Researcher: Which surface does this nanobody cover on its target, pyrroline-5-carboxylate reductase from Actinomycetes?

Target sequence: MSGTIGFIGVGEIAAAMIEGLASAEEPPESLVLSPRGRNNVTSLAQRFPGLVTVAADNQAVADAADTIIVAVLPEQVAEVLEPVAFRDAHVLISALAGVTIAEVRAAVGVDVPVIRAIPMPPVRNRAVATVVTPQHPTATAIFDVLGGTLPVADEAALSVFSSVTGAVSGYLKYLAVVCSWAESQGVPREDAERFLRDLFAGLSPAIKDTNTPMEQVVSDHETPGGLNEQLRTTFFEETGTASLQKALDELHARVTGS

Starting nanobody: QVQLVESGGGLVQAGGSLRLSCAASGSTSDIYVMGWYRQAPGKERELVAAIGVRKGKAYYADSVKGRFTISRDNAKNTVYLQMNSLKPEDTAVYYCAALLKGERGRYWGQGTQVTVSS

Structure prediction before any mutation:
């Protein structure tokens, strides 16, 4: 890809995006970073000299690039965006949780395109599609390099996907609980972890097969009356499904501010 | 901390108009965006309009653009929503919202019912 991309806010997710872009087969011509997020900013500038430069302030980022990725914390919006004089040529990609397109536009005070995105840490390795709304060529060009672009119809749809991202650590905790149970049965913890890491990592091809519905992936890994069916049924049928859905409902209420 | 109080809701025939008001009190100097949201039964709360306090620029959801106007009275910390050419699909509880400097999330009013009959 070509051109300069500016970053206002260089926390962990912005750092992942910068690493993914800088390591790509055809990186952008320049990546211009705000100075905030000092540890990440210093590390990235040292790792990618000549590509990554650090601007004096947020206005200098906006002056250097037409494409601006905003990845500050939601409580920082007024502090970081209101002082910046944005130009009509700017396109903003917002990774702000819980701040709408209209609210970002209202804060910046210029009628420029604003795309909301939910980048996830695997963008560091260009290994995950990023949910965006609305669809826009500038966002597509960036996120296709980072592992793909998943445009969704509106911000309501984006909020659902934002809620879904909360499931990641729950899934990892599920594996940790199984390891703890195996350990309680006398298996060394390191052996249980080794086995489960290998077993579940080996499922990646089945999970990635978009021609197979997820419920079919589940049934394909069971035999009638078998151990997998029994555990799934016992855990999910009585309380597990309802408990997870309730947790997702609460998370969704948080994400939408309702 | 702010408190937001909506008024102006009611019953109106399709094609009619209503004007909603939202008065803010408390730490109002920290407000940087005010807006209106609505929630129809069984639906998610959705943004209708937002206005920036410092620059005064207004932004609208596509479904209301050209029919609704958000405005603000700087001296009274009050935001208004003028709703014209109302349709039955505009029926909802309308909520005032404010974003405050240095805080996450929104402050919400209690909501005011708008009902558009055919």
């Amino acid at each position: 890809m070509s051109g300069t991309i500016g970053f206002i806010g260089v926390g962990e997710i912005a750092a992942a995006m910068i690493e993914g872009l800088a390591s790509a087969e055809e990186p952008p011509e320049s990546l211009v970073l705000s100075p905030r997020g000092r540890n990440n900013v210093t590390s990235l500038a040292q790792r990618f000299p000549g590509l990554v430069t650090v601007a004096a302030d947020n206005q200098a980022v906006a002056d250097a690039a037409d494409t601006i990725i905003v990845a500050v914390l939601p409580e920082q919006v007024a502090e970081v965006l209101e002082p910046v004089a944005f130009r009509d040529a700017h396109v903003l990609i917002s990774a702000l949780a819980g701040v709408t397109i209209a609210e970002v536009r209202a804060a910046v005070g210029v009628d420029v395109p604003v795309i909301r995105a939910i980048p996830m840490p695997p963008v560091r390795n260009r290994a995950v599609a990023t949910v965006v709304t609305p669809q826009h060529p500038t966002a597509t060009a960036i996120f296709d390099v980072l592992g793909g672009t998943l445009p969704v119809a509106d911000e309501a749809a984006l909020s659902v996907f934002s809620s879904v991202t909360g499931a990641v650590s729950g899934y990892l905790k599920y594996l940790a609980v199984v390891c703890s149970w195996a350990e309680s049965q006398g298996v060394p913890r390191e052996d249980a972890e080794r086995f489960l890491r290998d077993l579940f990592a080996g499922l990646s091809p089945a999970i990635k097969d978009t021609n197979t519905p997820m419920e079919q992936v589940v049934s394909d890994h069971e035999t009638p009356g078998g151990l997998n069916e029994q555990l799934r049924t016992t855990f999910f049928e009585e309380t597990g499904t309802a408990s997870l859905q309730k947790a997702l409902d609460e998370l969704h209420a948080r994400v939408t501010g309702s | 901390q702010v408190q937001l109080v909506e008024s102006g809701g009611g019953l109106v025939q399709a094609g009619g108009s209503l004007r909603l008001s939202c008065a803010a009190s408390g730490s109002t100097s920290d407000i940087y965006v005010m807006g209106w949201y609505r929630q129809a039964p069984g639906k998610e709360r959705e943004l209708v309009a937002a206005i920036g306090v410092r620059k005064g620029k207004a932004y609208y959801a596509d479904s209301v653009k050209g029919r609704f106007t958000i405005s603000r009275d700087n001296a009274k910390n009050t935001v208004y929503l003028q709703m014209n050419s109302l349709k039955p699909e505009d029926t909802a509880v309308y909520y005032c919202a404010a974003l405050l400097k240095g805080e996450r999330g929104r402050y919400w009013g209690q909501g005011t019912q708008v009902t558009v009959s055919s």

Modeller: It covers a patch of helices and adjoining loops, where small nonpolar side chains lie among glutamates. Every structure and binding effect here is computed rather than measured. Numbering runs sequentially along each chain, without an antibody scheme.

Researcher: True or false: D to K at position 30, Y to W at 32 and Y to I at 59 would together outperform the starting nanobody.

Modeller: True, the prediction improves, and this candidate becomes the parent. In CDR1, the larger W32 keeps target V77, A78 and A107 while trading E82 for E103; position 30 makes no lasting contact either way. In CDR2, I59 still rests on target A102 and R105 but lacks tyrosine's hydrogen bonds. Binder K55 gains hydrogen bonds to the target backbone at E82 and A107. No single substitution can take the credit.

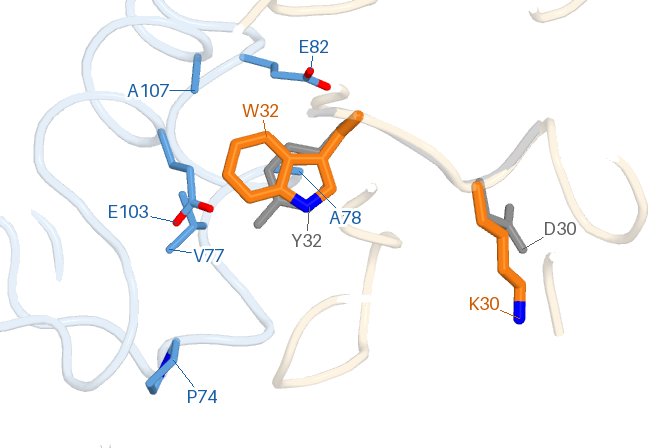
Y to W at 32 and D to K at 30, with target V77, A78, E103 and A107; old side chains are gray, new ones orange and target residues blue. Throughout, dashed lines are the polar contacts of just the one model drawn; the text follows the consensus of the predictions, so the two can differ.

Researcher: Could I to T at position 59, with R to V at 106, cost the binder some grip?

Modeller: Yes, the predicted grip loosens sharply, with no reliable pose. The parent's R106, in CDR3, forms a salt bridge with target E103 and a hydrogen bond to the G98 backbone. Valine's side chain can do neither, though the smaller, polar T59 may also contribute.

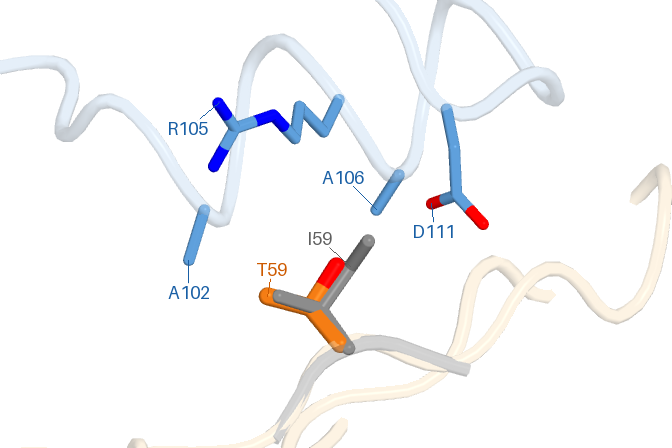
I to T at 59, overlaid on the parent's pose beside target A102 and R105.

Researcher: How is binding affected by G to A at position 52 and K to E at 55?

Modeller: Very negatively, in a prediction that settles on no clear placement. In CDR2, K55 donates hydrogen bonds to the target backbone at E82, V84, A107 and V108. Glutamate cannot, and probably repels those carbonyl oxygens. Binder G52 only grazes target A106, but an added methyl could matter too.

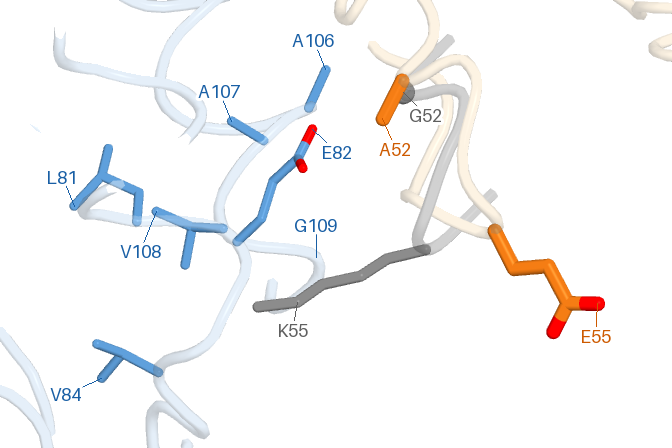
K to E at 55 and G to A at 52, with target E82, V84, A107 and V108.

Researcher: True or false: R to L at position 106 would beat the parent.

Modeller: False, it is predicted to fall far behind, without a dependable pose. This substitution stands alone, suggesting that arginine's bonds to target E103 and G98 supply something a nonpolar side chain cannot.

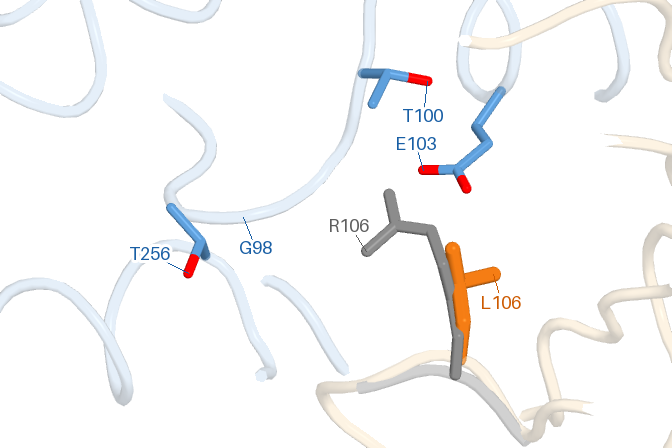
R to L at 106, overlaid on the parent's pose near target G98 and E103.

Researcher: Could K to S at position 30 and V to S at 33 weaken the hold?

Modeller: Yes, the modelled hold weakens greatly and the placement becomes uncertain. Contacts explain little: binder K30 has no stable partner, and V33 only brushes target E103 and A106.

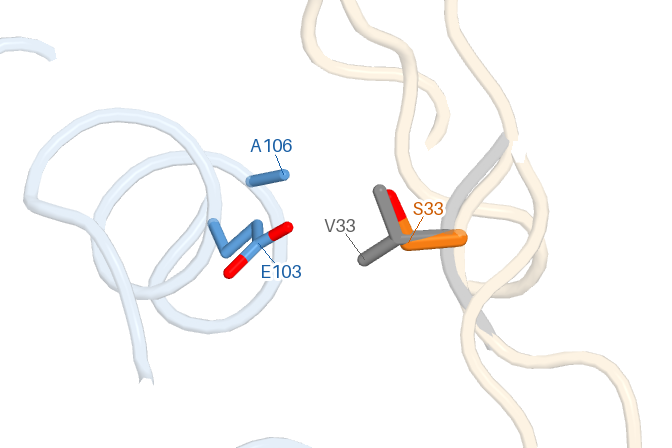
V to S at 33, overlaid on the parent's pose near target E103 and A106.

Researcher: What does R to Y at position 106 do to binding?

Modeller: Predicted binding suffers badly, and no convincing pose emerges. Tyrosine can donate a hydrogen bond but is uncharged and rigid, so it probably cannot replace arginine between target G98 and E103.

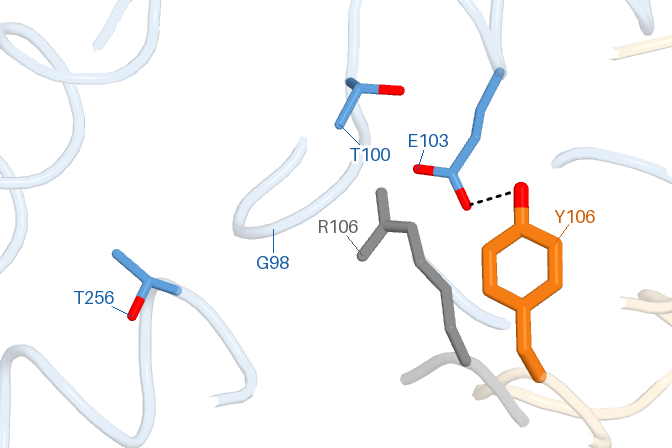
R to Y at 106, with target G98, T100 and E103.

Researcher: True or false: R to N at position 104, with R to K at 106, would outperform the parent.

Modeller: False, it is expected to underperform, though less severely than the earlier candidates changing 106. K106 keeps the salt bridge to target E103 but loses the G98 hydrogen bond. In the same loop, N104 stays against target P74 but loses the salt bridge to E75. Retaining charge at 106 seems to limit the damage, and either loss could explain the decline.

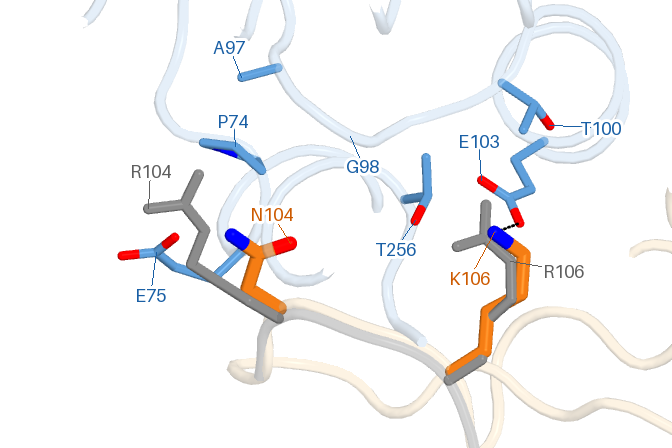
R to N at 104 and R to K at 106, with target P74, E75, G98 and E103.

Researcher: Could G to P at position 52, G to N at 102 and R to K at 106 cost some grip?

Modeller: Yes, much of the computed grip goes, along with any trustworthy pose. The parent's G102, in CDR3, bonds backbone to backbone with target E75. Since K106 allows a pose in the previous candidate, replacing one or both glycines may distort the loops.

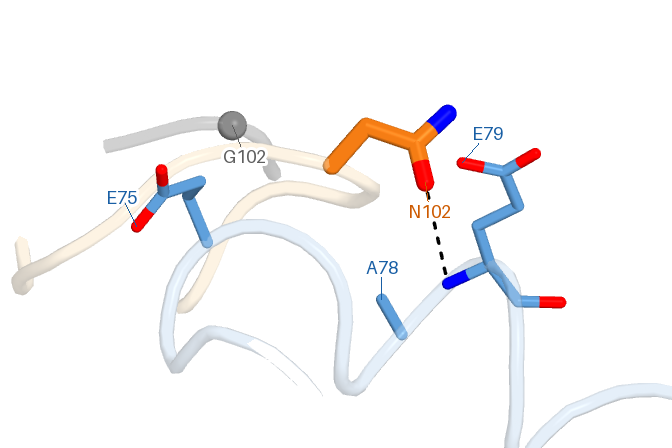
G to N at 102, with target E75, A78 and E79.

Researcher: How is binding affected by M to N at position 34 and R to L at 54?

Modeller: Positively, by prediction, and both carry into the new parent. In CDR2, L54 lies against target E82 just as arginine does, while CDR1 position 34 has no persistent contact before or after. The contacts leave the gain unexplained.

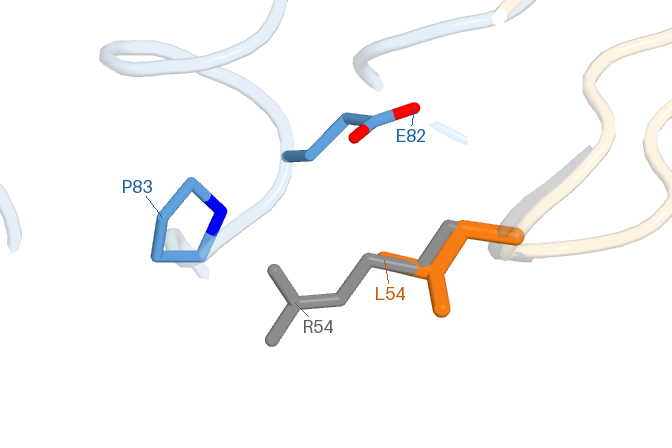
R to L at 54, with target E82 and P83.

Researcher: True or false: I to P at position 51 would improve on this parent.

Modeller: False, modelled binding is far poorer, with no settled pose. Binder I51 hardly reaches target A106, so the effect may be structural: proline removes a backbone hydrogen bond donor and could bend the start of CDR2.

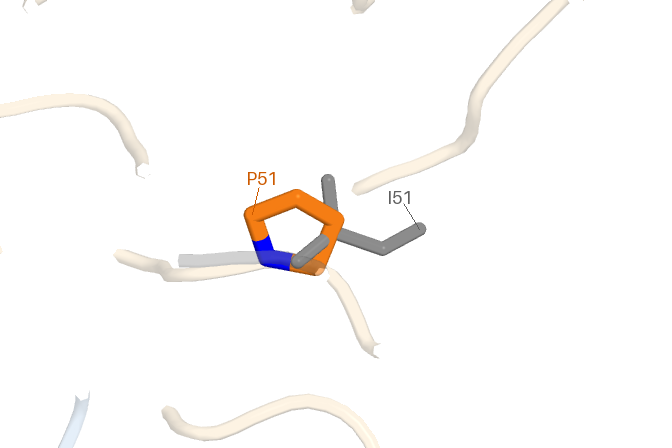
I to P at 51, overlaid on the parent's pose, with no target residue near enough to draw.

Researcher: Could L to R at position 99 loosen the grip?

Modeller: No, the predicted grip tightens, making this the parent. In CDR3, leucine simply rests against target E103. Arginine keeps that contact and adds a salt bridge to it, plus a hydrogen bond to the target's G98 backbone. These apparently outweigh the lost hydrogen bond between binder framework Y37 and target E103.

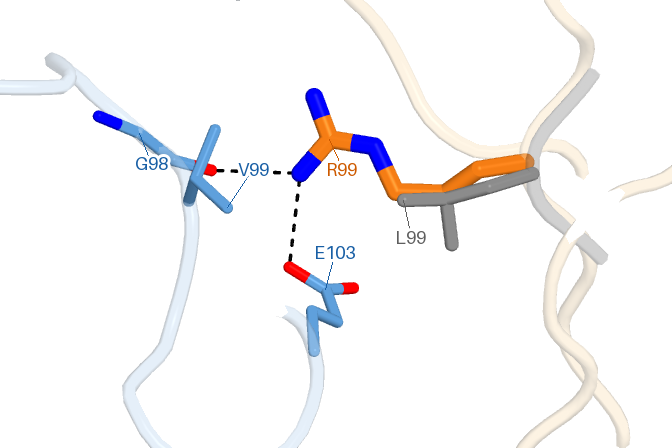
L to R at 99, with target G98, V99 and E103.

Researcher: How does binding respond to R to P at position 99, K to S at 101 and R to E at 104?

Modeller: Very negatively, and the prediction offers no firm placement. Proline removes the charge paired with target E103, while binder E104 would face target E75 with a like charge. Binder K101 makes only glancing contacts, but the three effects cannot be separated.

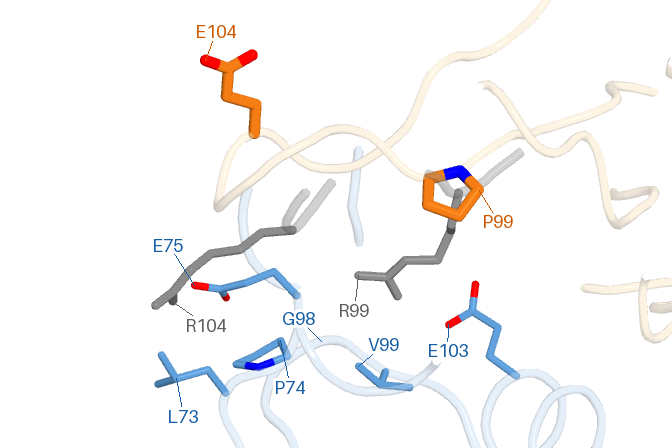
R to E at 104 and R to P at 99, overlaid on the parent's pose near target E75 and E103.

Researcher: True or false: W to Y at position 32, L to R at 54 and I to Y at 59 would beat the parent.

Modeller: False, restoring these starting residues is predicted to do far worse. R54 and Y59 regain hydrogen bonds to the target backbone, but Y32 misses target E103, and binder K55 loses its bonds to target E82 and V84. The added bonds may come at the expense of more useful contacts.

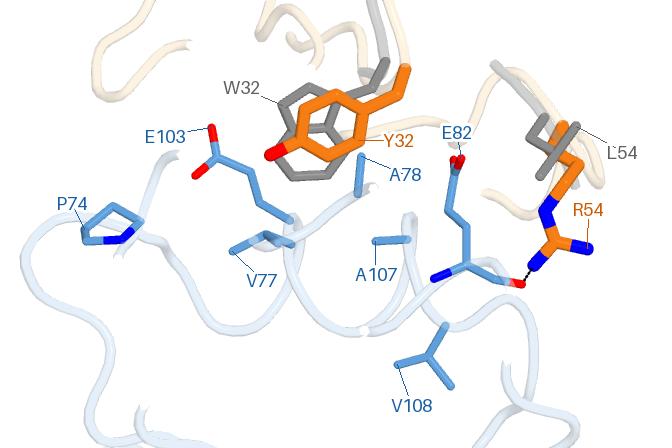
W to Y at 32 and L to R at 54, with target V77, A78, E82 and E103.

Researcher: Could V to Q at position 33, with E to S at the binder's own 103, cost some grip?

Modeller: Yes, the modelled grip loosens considerably. Q33 exchanges valine's contact with target A106 for a hydrogen bond to the target's E103 backbone, and binder W32 loses contact with that glutamate. Glutamine may crowd the tryptophan, though the serine could contribute; binder position 103 only skims target E75 either way.

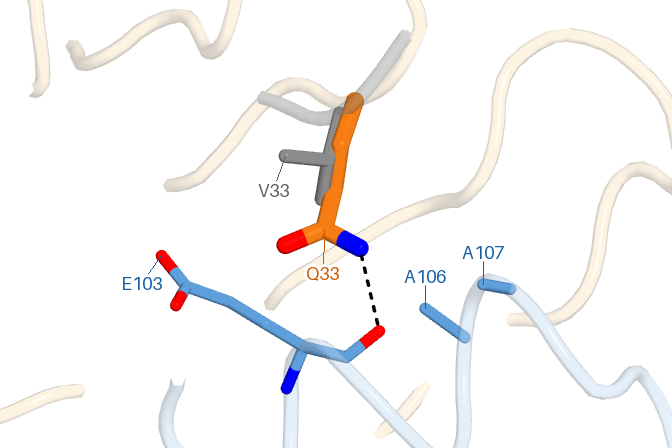
V to Q at 33, with target E103, A106 and A107.

Researcher: Which design comes out best overall?

Modeller: The parent carrying K30, W32, N34, L54, I59 and R99. It is predicted to bind far better than the start, with a confidently modelled interface.

Final sequence: QVQLVESGGGLVQAGGSLRLSCAASGSTSKIWVNGWYRQAPGKERELVAAIGVLKGKAIYADSVKGRFTISRDNAKNTVYLQMNSLKPEDTAVYYCAARLKGERGRYWGQGTQVTVSS

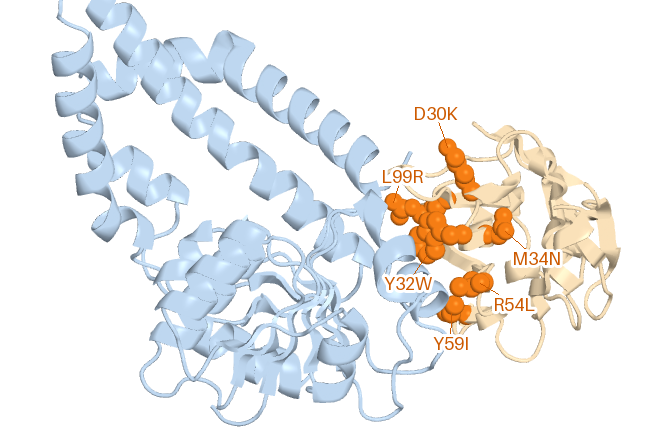
The final complex, with the target pale blue, the binder pale orange and side chains differing from the start as orange spheres.

Researcher: What does this target want from a binder?

Modeller: The predictions favor positive side chains facing its glutamates and backbone oxygens: arginines at binder 99 and 106 for target E103 and G98, arginine at 104 for target E75, and lysine at 55 for the target backbone at E82, V84, A107 and V108. They also favor nonpolar packing, supported only in combination: binder W32 over target V77, A78 and A107, with binder V33, L54 and I59 covering neighboring surface.

They disfavor the uncharged replacements at binder 106 and proline at 51. Less certainly, since these come with other substitutions, they argue against acidic residues at 55 or 104, polar ones at 33, and replacing the glycines at 52 and 102.